# A nanobody interface on a papain-family protein from Zophobas morio

A binder for this site on the Zophobas morio peptidase C1A papain C-terminal domain-containing protein faced a mixed surface, with hydrophobic side chains close to charged groups and exposed loop backbone. Covering the nonpolar parts is generally favorable, but it can also strip water from polar neighbors, which then need new partners.

Target sequence: MLFDTNNETSQSVTKINGVYDLLSGDENSLAKAVANNGPVSVGIDATDQLQFYNGGVLYDSTCNDRDLNHGVLVVGYGSEDGYDYWIVKNSWGPQWGESDFYRPIRNHGNNCGIATAASYPSS

Starting nanobody (VHH): QVQLQESGGGLVQAGGSLRLSCAASGSTSNIVLMDWDRQAPGKQRELVATIVNGKPPYYADSVKGRFTISRDNAKNTVYLQMNSLKPEDTAVYYCNALEMDSGGKMHSYWGQGTQVTVSS

Structure prediction before any mutation:
Amino acid sequence: MLFDTNNETSQSVTKINGVYDLLSGDENSLAKAVANNGPVSVGIDATDQLQFYNGGVLYDSTCNDRDLNHGVLVVGYGSEDGYDYWIVKNSWGPQWGESDFYRPIRNHGNNCGIATAASYPSS
Amino acid sequence: QVQLQESGGGLVQAGGSLRLSCAASGSTSNIVLMDWDRQAPGKQRELVATIVNGKPPYYADSVKGRFTISRDNAKNTVYLQMNSLKPEDTAVYYCNALEMDSGGKMHSYWGQGTQVTVSS
């Protein structure tokens, strides 16, 4: 067992050097962290499909969930037309995406590895 | 219909301090998040700090411990207190606000930027 899941309390979260280690790839764990602790820094596999993103809920069919190459900030999550999504702040400027935000699909196979290496500062 | 105006930039020597302000005007009641980005000449734009109501702020590692973001809801203003400034903090600093209305629609607004120059 990677983590002790016999008790579904806070014991599934390991704190290291003031940073919580979330369960890798677990989007429900990431959603709880964002809701409870505020913005969460994550890595993603940023692709050309992301570079040309111009709005809406994004499903990137070309990325993988392991080879992370870009850091972004998850600030929230929601649902639209039956699709779950993350609300993510990027750093490519106001002309990109939804004015430097984008909404990657959520709960659809950890798309682009958004939950793979999530971390956030403890307070 | 939110307008953002940054101010407080300028020239300062290394080790000095500046306080940036971002005043929001217009229909500001649905702003859920405000942040500061910066961009130095020839470099990629960088997220500096983010504030969400009721949550601890986020800071980039490069500024953690030196910069503090805060919000005055009565003035619809967010601040960035920048202490122990270094030449690598030289950039145009941009304010951003994310609005979510009651229907769940998102709009993001940007200021025009304020220049910060840190001399060695």

Every structure and outcome described here was computed, and none was measured in a laboratory. Numbering is sequential along each chain and follows no antibody scheme.

In the starting model, binder L33, L98 and M106 covered target V75, F101 and I87, while CDR2 lay against target P39 and L73. The framework also took part. Binder D37 formed a salt bridge with target K89, despite sitting near the like-charged target D100, and binder L47 and W110 rested against the same lysine. Each mutant was built on and compared with the current lead, initially this design.

## The CDR3 contact with target F101 and the CDR2 edge

D35Y, M100K and S108R were evaluated together, and this binder was predicted to bind far more weakly than the current lead. Binder S108 had hydrogen-bonded to the backbone of target S99 and touched target F101, whereas the other two positions had made only glancing contacts. The mutant could not be placed reliably, so crowding by the larger tyrosine and arginine remained a conjecture.

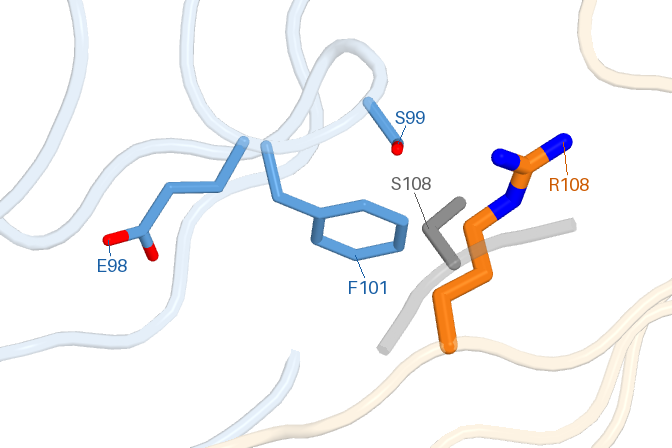
The S108R edit, with the old side chain in gray, the new one in orange, and target E98, S99 and F101 in blue. Each close-up shows one of several predicted models, with close polar atoms joined by dashes; only those that persist from model to model count as bonds in the text.

Under T50Q, P56G and Y58N, all in CDR2, predicted affinity went down sharply. Binder T50 and Y58 had both leaned on target L73, and P56 had grazed target N37 and P39. No dependable complex emerged. More polar side chains may have covered the leucine poorly, and glycine may have loosened the loop.

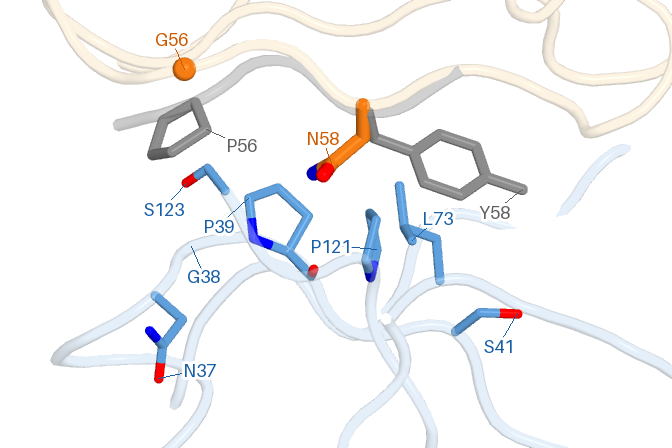
Y58N and P56G, overlaid on the earlier design's pose, near target N37, P39 and L73.

According to the structural model, D35N, E99Q and S108A increased binding, and this mutant became the current lead. In CDR1, N35 settled against target K89, which the aspartate had only brushed. A108 kept contact with target F101 but gave up the serine's hydrogen bond, and binder position 99 had no steady partner before or after. Removing two negative charges may have eased the approach to the acidic loop bearing target E98 and D100, although no edit was tested alone.

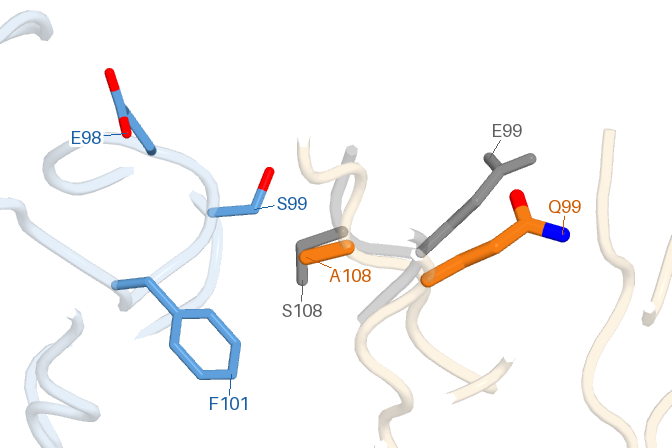
S108A and E99Q, shown with target E98, S99 and F101.

The predicted affinity of the S29E, P56N and M100I mutant increased greatly, and all three edits were carried forward. Binder P56 had been lying against target S123, whereas N56 made a backbone-to-backbone hydrogen bond with target N37. Proline lacks an amide hydrogen and restricts the chain, so its replacement plausibly allowed this pairing. Binder I100 only skimmed target I87 and E29 found no steady partner, but their contributions could not be excluded.

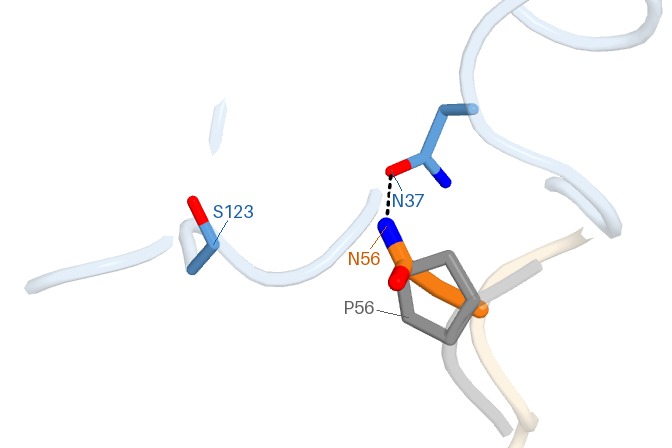
P56N beside target N37 and S123.

## Target K89 and the surrounding surface

For the N35R, T50N and L98I mutant, binding was expected to deteriorate severely. The original side chains had contacted target K89, L73 and F101, respectively, and the mutant had no trustworthy placement. Arginine beside the target lysine could have been repulsive, and the other edits may have disturbed nonpolar packing.

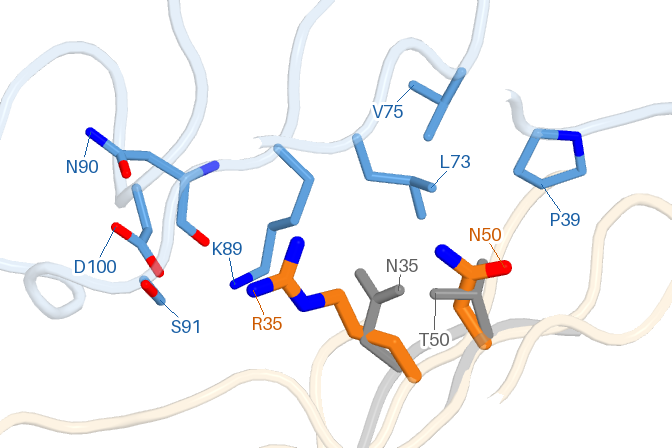
N35R and T50N, superposed on the earlier design's pose, with target L73, V75 and K89.

A mutant carrying N35F, Y58L and L98Y was computed to bind much more weakly than the current lead. It placed rings where smaller side chains had met target K89 and F101, and removed the ring lying on target L73. A mismatch of shapes was plausible, but the complex was too uncertain to show one.

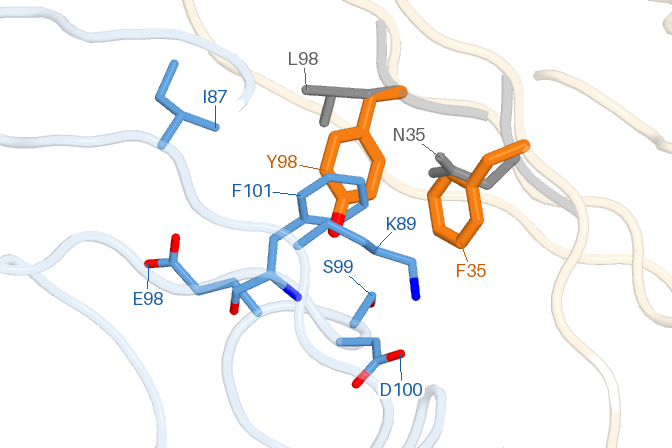
L98Y and N35F, laid onto the earlier design's pose, near target I87, K89 and F101.

Under N35D, N56P and Q99E, which restored three starting residues, modelled affinity fell steeply. Binder P56 lost the backbone hydrogen bond to target N37, D35 only grazed target K89 and F101, and E99 made no steady contact. The result supported the value of the residues removed, without separating their effects.

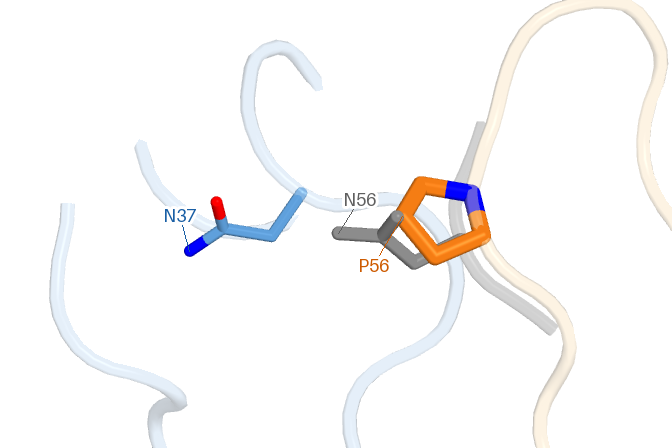
N56P next to target N37.

According to the model, N35L, N96Y and A108I left binding about the same, and the current lead was retained. L35 contacted target K89 and F101. In CDR3, Y96 reached target K89, P94 and D100, and I108 spread across target E98, S99 and F101. These gains may have been offset elsewhere, since binder L33 left target F101 and binder W110 lost both its contact with target K89 and its hydrogen bond to target S99.

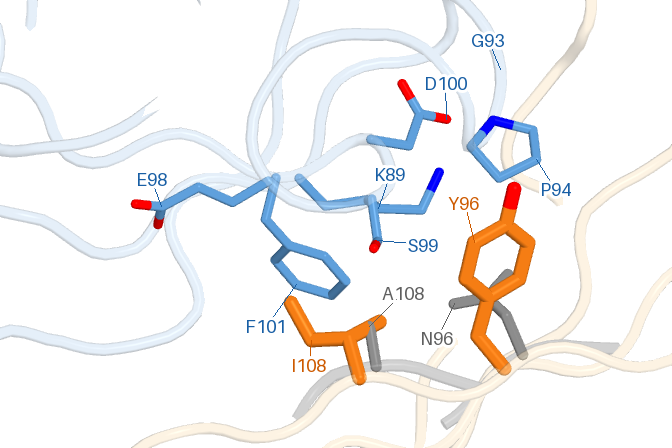
N96Y and A108I among target K89, P94, E98, S99, D100 and F101.

The computed affinity of the N35D, H107S and A108G mutant decreased markedly. D35 again made only marginal contact with target K89, and G108 lacked the methyl group that had rested on target F101. Binder position 107 had no steady partner in either form. Although aspartate might seem a natural match for lysine, binder D37 already paired with it, and another carboxylate may have been costly to bury.

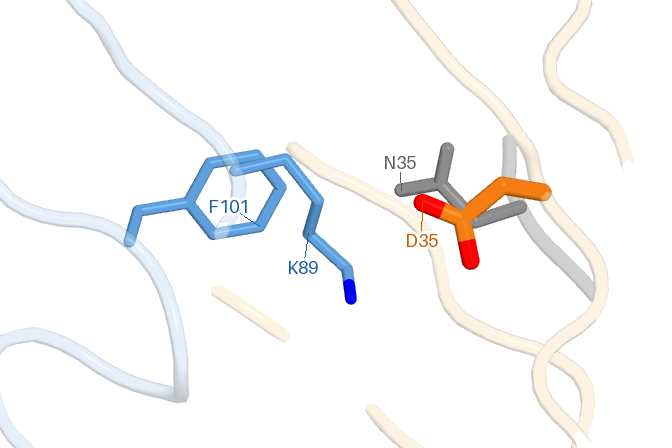
N35D with target K89 and F101.

## The target loop around P39 and the patch around F101

For the V52L, K55T and A108H mutant, predicted binding deteriorated greatly. In the current lead, V52 lay on target P39, K55 hydrogen-bonded to the backbone of target A35, and A108 met target F101. The shorter threonine may have been unable to span that distance, but the model gave no credible arrangement in which to check this.

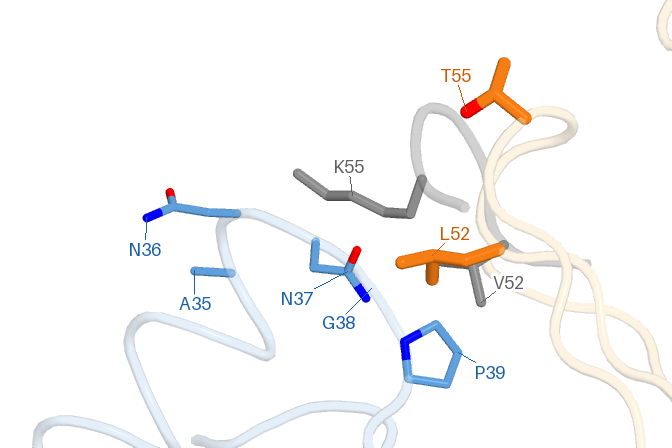
K55T and V52L, overlaid on the earlier design's pose, beside target A35, G38 and P39.

When N35D, N56P and I100M were evaluated, the binder was predicted to bind far more weakly than the current lead. These reversions replaced the residues that had engaged target K89, paired with the backbone of target N37 and skimmed target I87. The new contacts could not be assigned, but the outcome matched that of the earlier mutant sharing N35D and N56P.

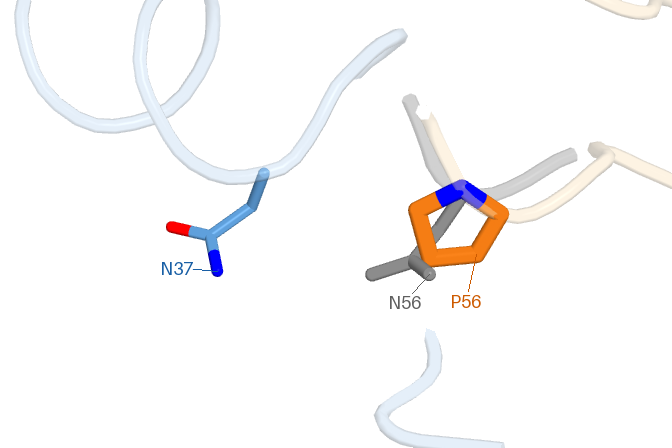
The N56P edit and target N37.

Under L33F, L98F and A108S, expected affinity dropped substantially. All three original residues had contacted target F101, and L33 had also covered target V75. The binding geometry was unresolved. Two added rings may have overfilled a space that suited leucine, and the return to serine could also have contributed.

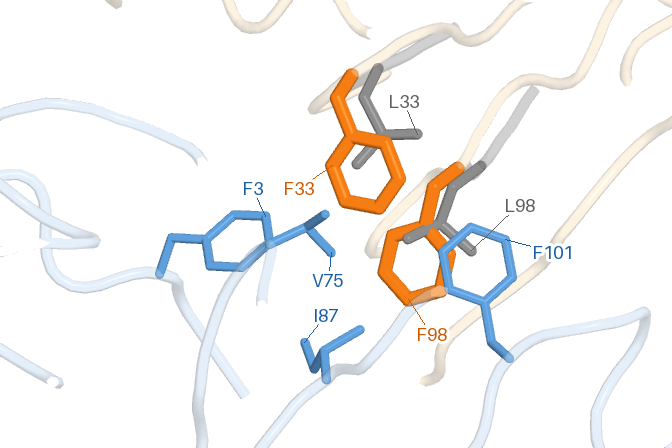
L33F and L98F near target F3, V75, I87 and F101.

In the structural model, N35Q, N96D and A108Y decreased binding. Q35 stayed against target K89, and Y108 gained a hydrogen bond to target E98 while covering target S99 and F101. However, D96 had no steady partner, binder L98 lost target F101, binder W110 lost target K89, and binder R45 shifted from target G93 to P94. The new hydrogen bond apparently did not compensate for the disturbed packing or the added charge.

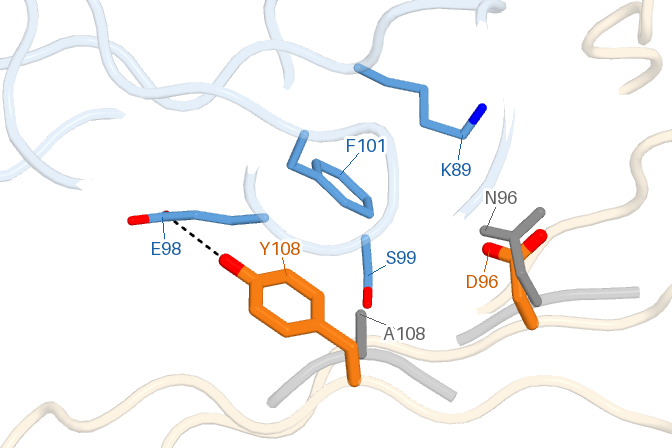
A108Y and N96D with target K89, E98, S99 and F101.

The modelled affinity of the Y58W, L98Y and M106F mutant decreased sharply. W58 kept target L73 and added contact with target P39 and a hydrogen bond to target S41, while Y98 touched target I87 and F101. F106 retained target I87 but lost target R103, and binder N35 came away from target K89. With gains as well as losses, the contacts did not readily explain so large a decline.

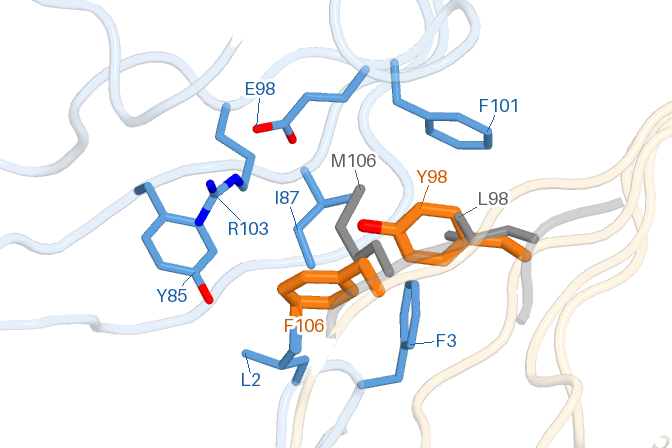
M106F and L98Y among target Y85, I87, F101 and R103.

For the L33I, N96F and L98F mutant, binding was predicted to deteriorate severely. The two leucines had shared target F101, and N96 had lightly touched target K89 and F101. No reliable pose was obtained. Branching near the backbone at binder position 33, or the bulk of two rings, may have spoiled the fit.

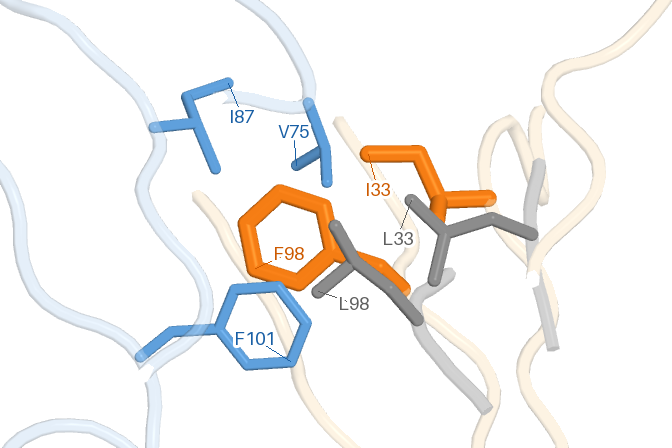
L33I and L98F beside target V75, I87 and F101.

## The CDR1 and CDR2 side of the interface

The mutant combining E29S, N35D and K105R was computed to bind much more weakly than the current lead. Binder positions 29 and 105 had no steady contacts before or after. D35 retained only a slight touch on target K89, and binder L33 lost target F101. N35D was thus the likeliest cause, although a longer-range effect of the other edits remained possible.

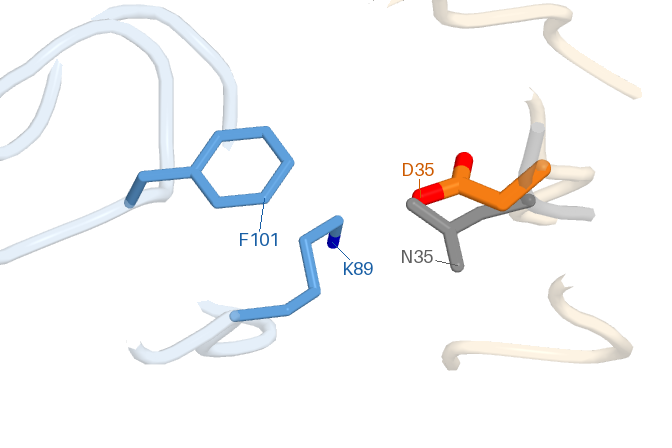
The N35D edit near target K89 and F101.

Under V32E, V52I and N96S, predicted affinity went up, and the mutant became the current lead. I52 kept the valine's contact with target P39 and extended to target L2 and V75. Binder E32 and L33 also met target L2, binder T50 gained target P39, and S96 only brushed target K89. The gain may have come from drawing the target's N-terminus into the hydrophobic patch, though it could not be assigned to one edit.

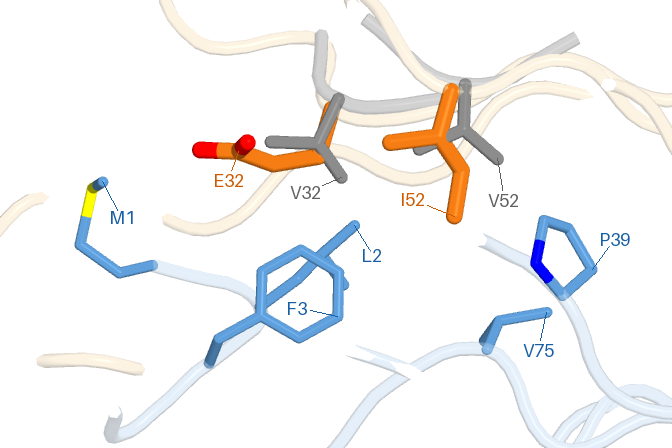
V52I and V32E with target M1, L2, F3, P39 and V75.

According to the model, N56I, Y58M and I100V decreased binding, and these edits were not kept. I56 preserved the backbone pairing with target N37 but lost a further hydrogen bond that N56 made to it in the current lead. M58 added target P121 to the tyrosine's contacts, and V100 touched target M1 as well as L2. Meanwhile, binder L33 lost target L2 and F101, and binder N35 lost target K89, suggesting that gains at the rim came at the expense of the center.

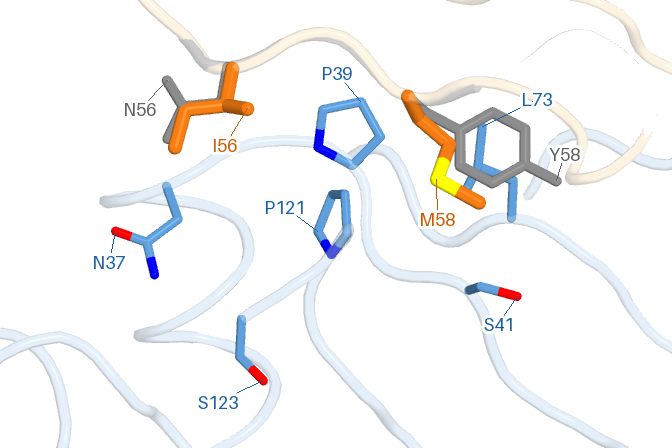
Y58M and N56I near target N37, P39, L73 and P121.

## The interface as a whole

The best design carried S29E, V32E, D35N, V52I, P56N, N96S, E99Q, M100I and S108A. Its interface was modelled with confidence, and it was predicted to bind far more strongly than the starting nanobody.

Final sequence: QVQLQESGGGLVQAGGSLRLSCAASGSTENIELMNWDRQAPGKQRELVATIINGKNPYYADSVKGRFTISRDNAKNTVYLQMNSLKPEDTAVYYCSALQIDSGGKMHAYWGQGTQVTVSS

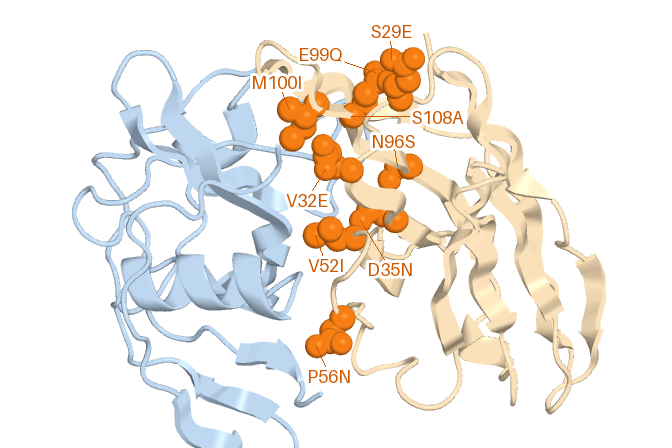
The final complex, with the target in pale blue, the binder in pale orange, and side chains that differ from the start as orange spheres.

Because edits always came in groups, the preferences of single positions remained inferences. The predictions favored aliphatic side chains over the target's hydrophobic surface: binder L33 and L98 on target F101, I52 on target L2, P39 and V75, I100 on target L2, and M106 on target I87. Binder T50 and Y58 covered target P39 and L73, and every mutant that replaced either of them, or binder L98, fared worse.

Around target K89, the predictions favored a neutral, modestly sized residue at binder position 35, with asparagine in the best design and leucine tolerated in one combination. The unedited framework residues D37, L47 and W110 supplied a salt bridge and packing there. In CDR2, the favored design used N56 to hydrogen-bond with target N37 and K55 to reach the backbone of target A35. At binder position 108, alanine sufficed to meet target F101, and isoleucine was tolerated in the same mutant as L35.

The predictions argued against aspartate at binder position 35, proline at 56 and aromatic rings at 98, and against adding peripheral contacts at the cost of the existing packing on target K89 and F101.